The target was a NUDIX hydrolase from an unclassified Cenarchaeum.

Target sequence: MFERDKKFQGKVLGLSIYDGVLGERRIRREIIEHPGAAAILAIDNKENIIMVNQYRFPHGNVLEIPAGTLEKNEDPLECARRELQEETGYIAESIKPLLSFYPSIGYNTEIIHCFVATGLTFTKTNLDEDEILSVEAYPLDDVISMICNGKIQDSKTICSVLMYSSATSV

Starting minibinder sequence: EEEEAKLREELEARFREKLKEVLKIKIKKDTDVRIMAKKKGYLFEVEFEVTPEGKPVVIREELRKV

In silico complex, binder last:
Amino acid sequence: MFERDKKFQGKVLGLSIYDGVLGERRIRREIIEHPGAAAILAIDNKENIIMVNQYRFPHGNVLEIPAGTLEKNEDPLECARRELQEETGYIAESIKPLLSFYPSIGYNTEIIHCFVATGLTFTKTNLDEDEILSVEAYPLDDVISMICNGKIQDSKTICSVLMYSSATSV
Amino acid sequence: EEEEAKLREELEARFREKLKEVLKIKIKKDTDVRIMAKKKGYLFEVEFEVTPEGKPVVIREELRKV
């Protein structure tokens, strides 16, 4: 069994060192502990993908699908519903699982749960204090083009868009 | 009041900065864009379209307490 030594605990993530024996080999692992996230591929009635233009320190402004970190004991589907409304102002008639993945499985416990949301109705947003963002709609083909030419580098956006595109092409 | 007017000016400045970043991305004709900023319980929201020439045309602009 492994001994866990927590080195840091922040608001969002923790860092722990696991030290132990696996078979005959002594091993040591550096693990980032993250509560997980939900991401939402929201599709409007014109078949456009709803994106947010968001500042991501230290990278600058990036284009990505709406997403947020799970709150304590929060179901990923409820997180997806909440984050979609908070960031874009939309509520959806249907939210269904699309995929889940580890963005960095070698050292990070984070799982990102991705959903497809349809039947969108605008209500109102719930931004945090001092927050600024934009909500933008793009045709699927334009989003795929931006992924292919490197203008979109966000993993949850890439994975969700390409998974969705692959599933609907059959 | 003077405090609300100063807050509006600050939020408009933030809007202009964000608009510059949004326009760096090539936005398709007839795509609606919303830029939103919040400060001290006020929400500033501008909804606009981008013409083929790349010029923003405002559909709706609102400042409200939330």

Every structure and binding outcome that follows was predicted by computation, and none has been measured.

The first trial made the substitutions K18E/K40R in the starting design, our initial template. Binding was computed to be weaker, and the template stayed. Binder Lys18, on the first helix, had hydrogen-bonded to target Asn53 and Asn61, while Lys40, in a binder loop, had reached target Glu129 through its backbone. The variant could not be placed reliably. Since arginine keeps lysine's charge, the shorter, negative side chain at 18 seemed the likelier cause.

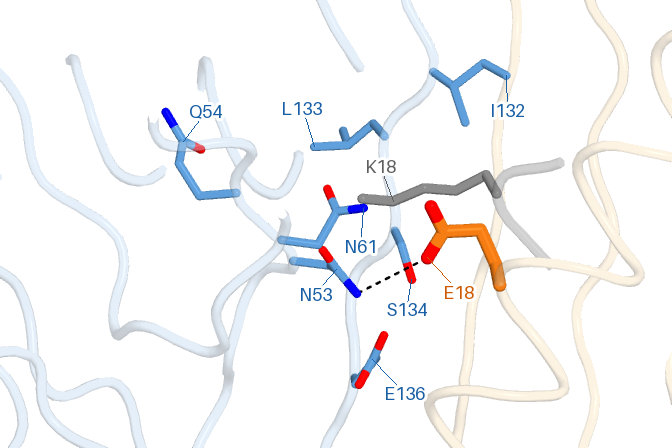
K18E near target Asn53 and Asn61, with the old side chain gray, the new one orange and target residues blue. Throughout, dashed lines are the polar contacts of just the one model drawn; the description keeps to bonds found in a majority of the models.

Next came I35D/E45L, which in the predictions performed far worse than the template and had no dependable pose. Binder Ile35, on the first strand, had rested against target Ile132 and Ser134, whereas Glu45, on the binder's second strand, only grazed target Phe122. Burying a charge where a hydrocarbon once sat is costly, which may explain the loss.

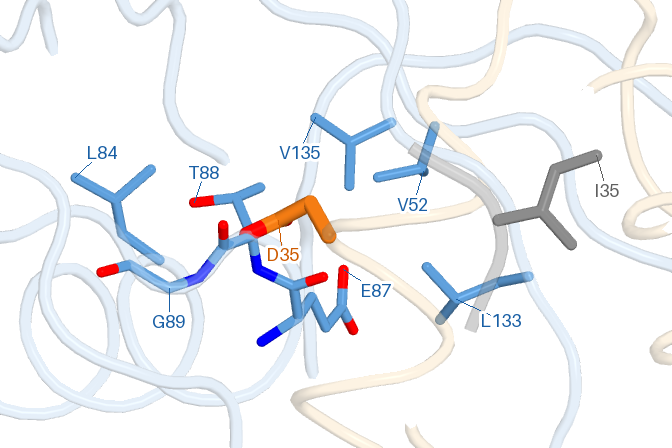
I35D, overlaid on the template's pose, with target Thr88, Leu133 and Val135.

The third trial was E21N/R34W, and its predicted affinity was lower than the template's. Binder Glu21, on the helix, had leaned on target Asn61. Arg34, on the binder's first strand, had lain against target Phe122 and Val135 and hydrogen-bonded to the backbone of target Thr88. A rigid tryptophan may have lacked arginine's reach, but no trustworthy pose was available to show it.

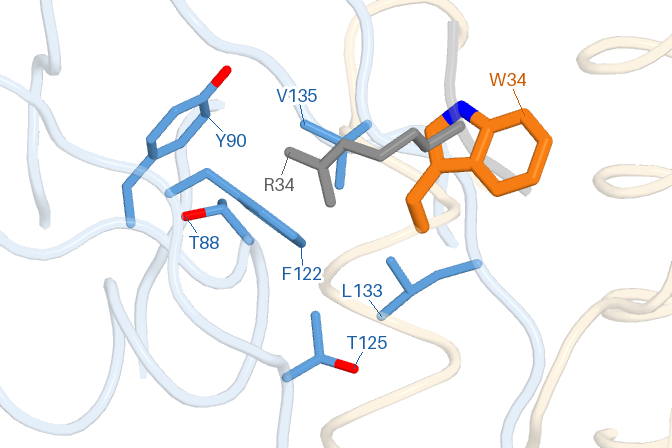
R34W, overlaid on the template's pose, with target Thr88, Phe122 and Val135.

The binder bearing K29S/D32L was predicted to stick better than the template, and replaced it. In the loop before the binder's first strand, Lys29 had made no lasting contact, but Ser29 hydrogen-bonded to target Asp142. On the strand itself, Asp32 had only brushed the target, whereas Leu32 paired backbone to backbone with target Ala137. Either the anchored loop or the longer strand pairing could have supplied the gain.

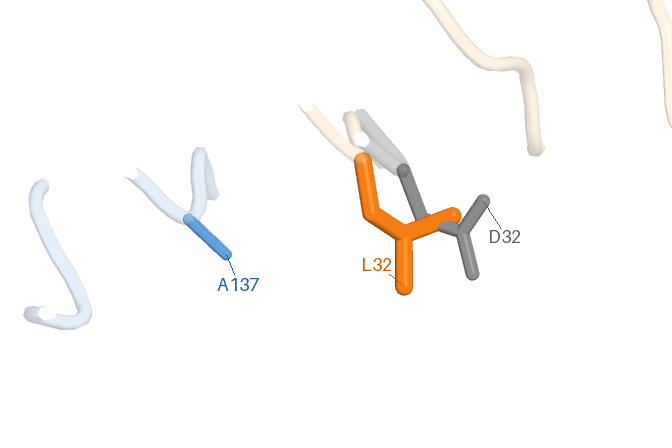
D32L beside target Ala137.

For F15I/M36A, the computed result was a large gain, and this became the template. Binder position 15, on the helix, skimmed target Ile132 both before and after. On the binder's first strand, Ala36 gave up methionine's contact with target Thr125 but kept the backbone bond to target Leu133.

Now look at the neighbors. Binder Arg34 gained a hydrogen bond to target Thr125 and contact with target Val135, and binder Leu43 settled against target Leu127. Perhaps the smaller side chain made room for them, though this trial could not separate the two substitutions.

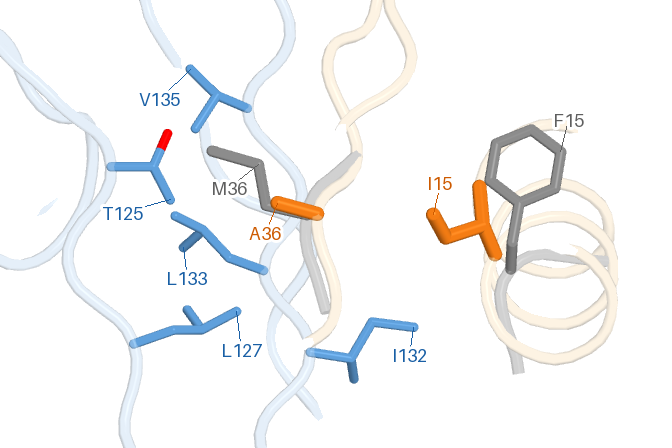
M36A and F15I with target Thr125, Leu127, Ile132 and Leu133.

After A36R/A37P, modelled binding moved sharply downward from the template, and no reliable pose emerged. Binder Ala36 had paired with target Leu133, and binder Ala37 had touched target Ile132. Arginine brought bulk back to 36, while proline, with its constrained backbone and missing amide hydrogen, suits the middle of a strand poorly. Either could have upset the pairing.

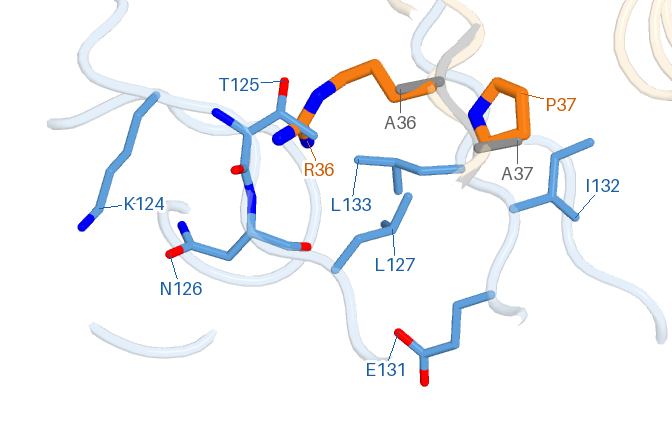
A36R and A37P, overlaid on the template's pose, with target Thr125, Ile132 and Leu133.

For the seventh trial, K18E/I35N, the computation gave far weaker binding than the template's. Binder Lys18 and Ile35 had both pressed against target Ile132 and Ser134, and the lysine had also bonded to target Asn53 and Asn61. The new contacts were too uncertain to read. Asparagine is neutral, so if position 35 contributed, polarity alone may have been enough to hurt, but the charge reversal at 18 could also have been responsible.

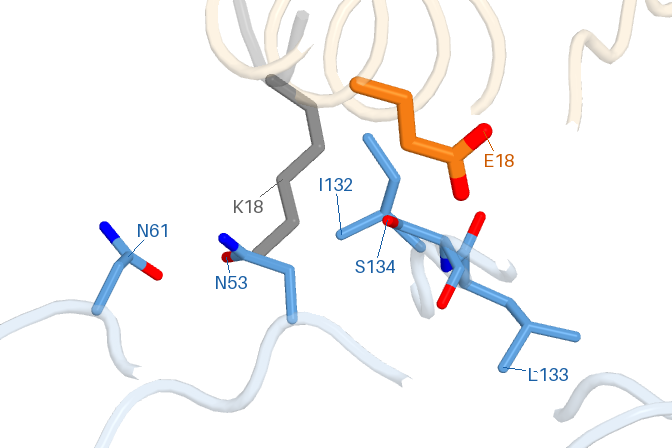
K18E, overlaid on the template's pose, with target Asn53, Asn61 and Ile132.

The V22H/L43Y variant was predicted to perform worse than the template. On the binder's helix, Val22 had touched target Asn53 and Glu136, while His22 hydrogen-bonded to target Glu136 and Tyr138. On its second strand, Tyr43 kept leucine's contact with target Leu127 and added target Thr125. However, binder Arg34 and Glu45 both lost their hydrogen bonds to that threonine. The new contacts apparently did not repay what was lost.

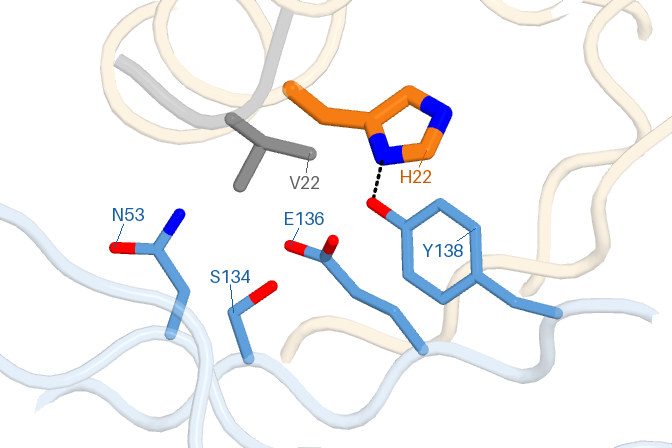
V22H with target Asn53, Glu136 and Tyr138.

With A37S/L43Y, expected affinity was lower than the template's. Binder Ser37 exchanged alanine's contact with target Ile132 for a hydrogen bond to the backbone of target Glu131, and binder Tyr43 stayed against target Leu127. Despite new salt bridges elsewhere, binder Arg34 lost its bonds to target Thr88 and Thr125. Both Tyr43 variants had thus disturbed this arginine, suggesting that the larger ring interfered with it.

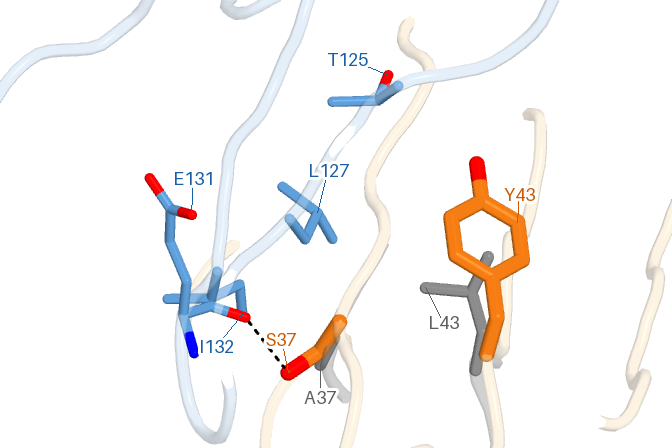
A37S and L43Y with target Thr125, Leu127, Glu131 and Ile132.

The binder carrying R34I/K39N was modelled as sticking far worse than the template. Binder Ile34 retained the backbone pairing with target Val135 and the contact with target Phe122, but its hydrocarbon side chain could not replace arginine's hydrogen bonds to target Thr88 and Thr125. At the end of the same binder strand, neutral Asn39 lost lysine's salt bridge to target Asp130. Both polar losses may have counted.

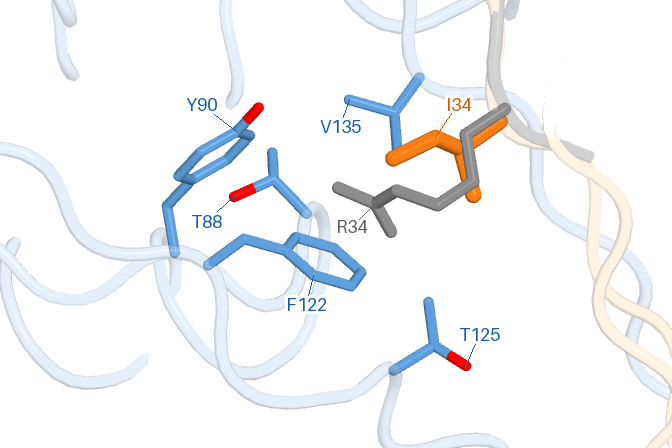
R34I with target Thr88, Phe122, Thr125 and Val135.

The eleventh trial examined L32K/K39P, and the predicted result was a large loss relative to the template, with no credible pose. These substitutions sat near opposite ends of the binder's first strand, where Leu32 had paired with target Ala137 and Lys39 had formed a salt bridge with target Asp130. Proline removed that positive charge and may also have distorted the adjoining backbone pairing.

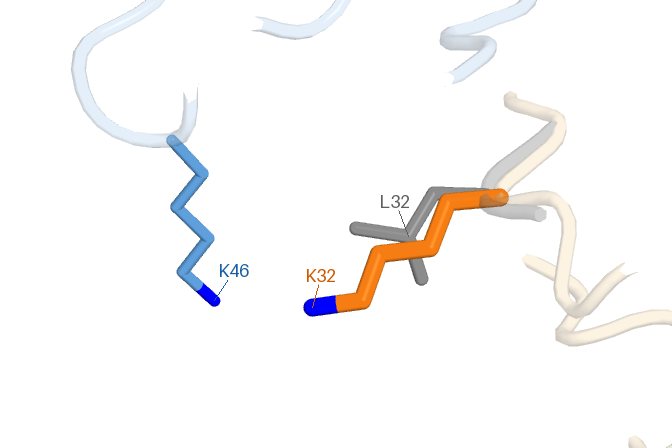
L32K with target Lys46.

Per the model, binding moved upward after T31V/V57T, and the variant became the template. At the start of the binder's first strand, Val31 lay against target Tyr138, as threonine had. Replacing a hydroxyl with a methyl plausibly suited that aromatic neighbor, and binder Ser29 also gained contact with target Pro139. Position 57, on the binder's third strand, had no persistent target contact either way, although an indirect effect remained possible.

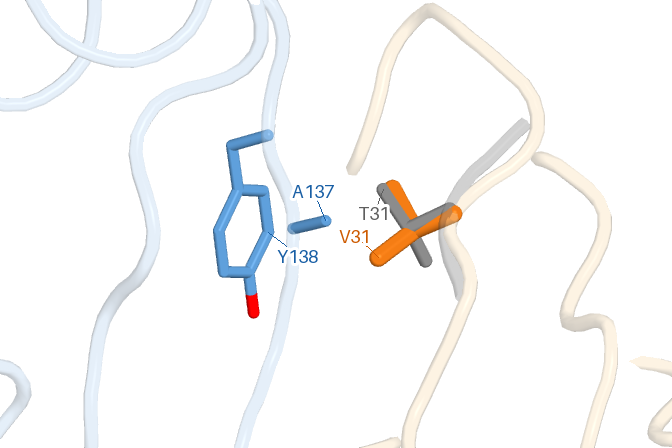
T31V beside target Ala137 and Tyr138.

For R14H/R64Q, computed binding was far weaker than the template's, and the variant's placement was uncertain. Binder Arg14, on the helix, had hydrogen-bonded to the backbone of target Asp130. Arg64, on the binder's third strand, had hardly reached target Lys124 and Thr125. Losing positive charge near an acidic stretch of the target might have mattered, but these modest contacts did not explain so large a drop.

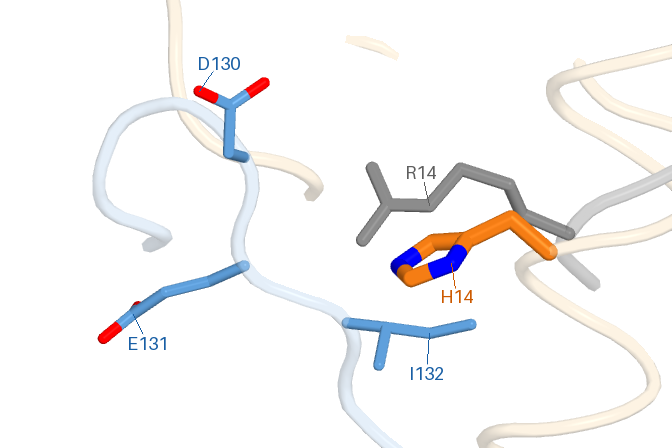
R14H, overlaid on the template's pose, with target Asp130, Glu131 and Ile132.

Then came V31I/A36P, predicted to perform far worse than the template. Isoleucine added a little bulk where binder Val31 had met target Tyr138. Proline removed the amide hydrogen where binder Ala36 had paired with the backbone of target Leu133. Broken strand pairing was the more natural explanation, though there was no dependable pose to confirm it.

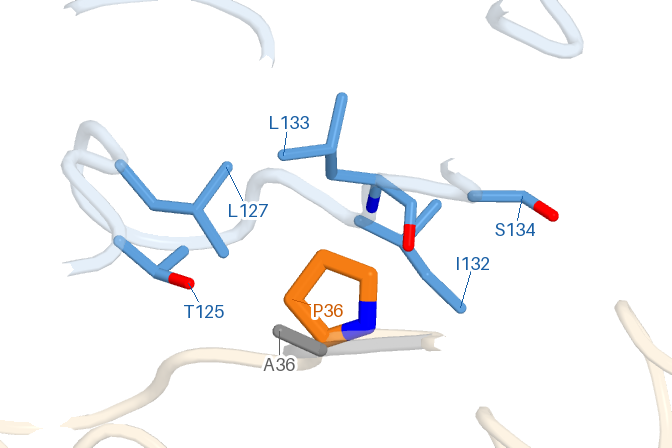
A36P, overlaid on the template's pose, with target Ile132, Leu133 and Ser134.

The predicted affinity of K28Y/A37F was about the same as the template's, so the template stayed. In the binder's loop, Tyr28 traded lysine's hydrogen bond to target Ser145 for contact with target Asp142. Binder Phe37 kept alanine's contact with target Ile132 and spread across target Asp130 and Glu131. There was evidently room for a ring at 37, but the pair brought no net benefit.

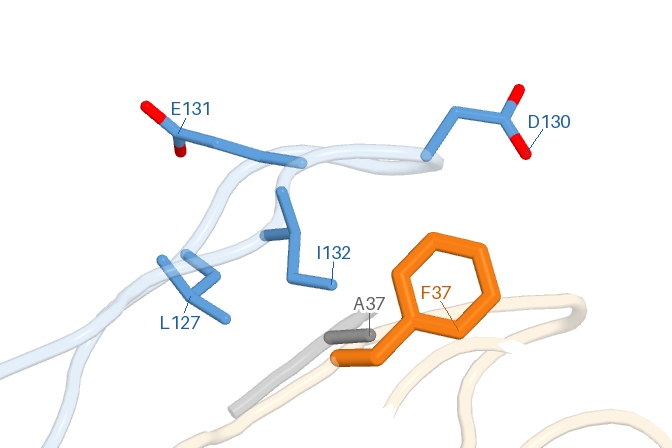
A37F with target Asp130, Glu131 and Ile132.

The binder bearing R14M/L43I was expected to stick about as well as the template, and was not carried forward. Binder Met14 lost arginine's bond to the backbone of target Asp130, and binder Ile43 held on to target Leu127 while releasing target Thr125. Either those contacts were dispensable or others compensated, since binder Lys38 now touched target Glu129 and binder Arg64 bonded to the backbone of target Thr125.

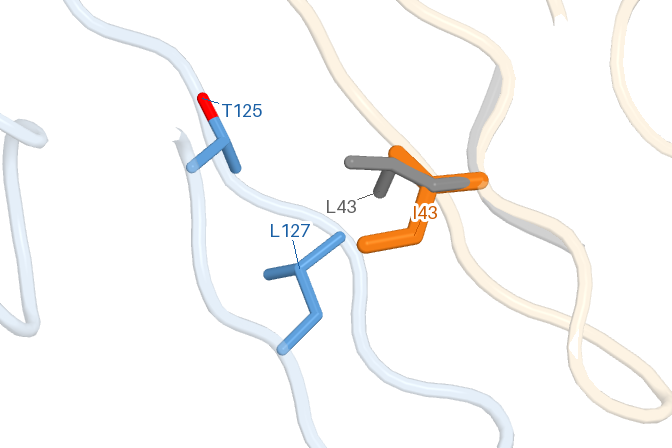
L43I beside target Thr125 and Leu127.

For R14Y/A36M, the modelled result was a large loss against the template. Binder Tyr14 lost the bond to target Asp130 and only brushed target Ile132. Binder Met36 kept its backbone pairing and added contacts with target Thr125, Leu133 and Val135. Meanwhile, binder Arg34 lost its bonds to target Thr88 and Thr125 and its packing against target Val135. This roughly mirrored the fifth trial, suggesting that methionine competed with the arginine for space, although the tyrosine may have shared the blame.

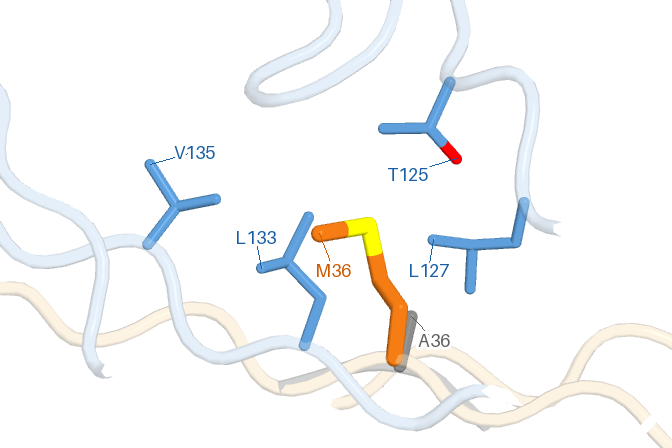
A36M with target Thr125, Leu133 and Val135.

After I27V/V31A, predicted binding moved neither clearly up nor down, and the template was kept. Both binder side chains, at 27 in the loop and 31 on the strand, became smaller yet still touched target Tyr138. Binder Lys18 lost its bond to the backbone of target Asn53, with no evident net cost. The surface around the tyrosine seemed forgiving of smaller nonpolar partners.

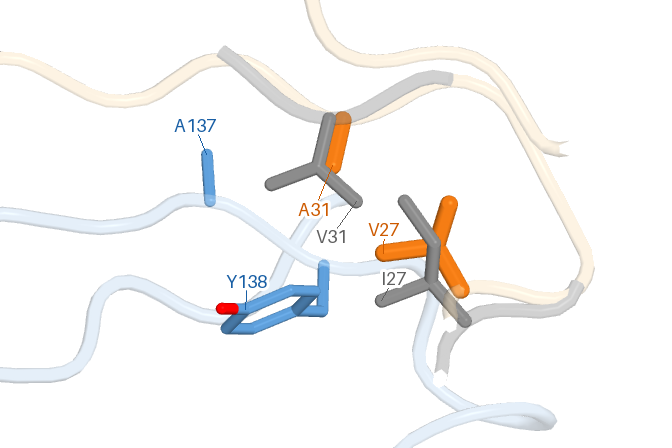
V31A and I27V with target Ala137 and Tyr138.

So the best design was the one from the twelfth trial, carrying F15I/K29S/T31V/D32L/M36A/V57T, and it was predicted to bind far better than the starting design.

Final sequence: EEEEAKLREELEARIREKLKEVLKIKIKSDVLVRIAAKKKGYLFEVEFEVTPEGKPTVIREELRKV

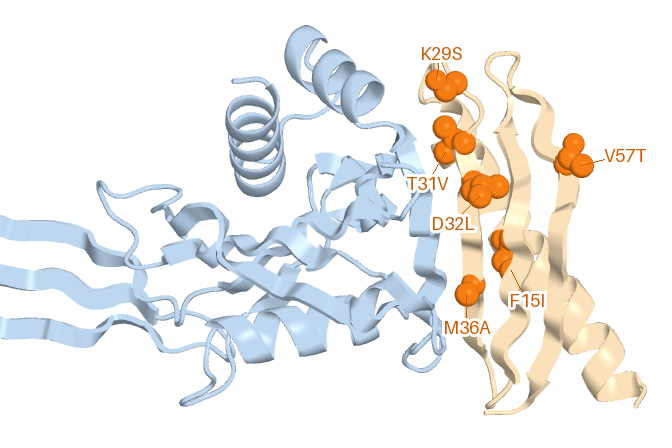
The whole final complex, with the target pale blue, the binder pale orange and side chains that differ from the start as orange spheres.

What, then, did this target want from a binder? The predictions favored an unbroken strand, with binder positions 32, 34, 36 and 38 pairing along the target backbone from Ala137 back to Asp130. On that strand they favored Arg34, long enough to bond to target Thr88 and Thr125, a small residue at 36 that seemed to leave it room, and hydrophobic Ile35 against target Ile132.

Around the strand, the favored binder had Lys18 reaching target Asn53 and Asn61, Ser29 bonding to target Asp142, nonpolar residues at 27 and 31 against target Tyr138, and an aliphatic residue at 43 against target Leu127. Because substitutions always came in pairs, each preference remained an inference. With that caution, the predictions argued against proline in the binder's pairing strand, a negative charge at 18, replacing Arg34, polar residues at 35, bulk at 36, and aromatic rings at 14 or 43.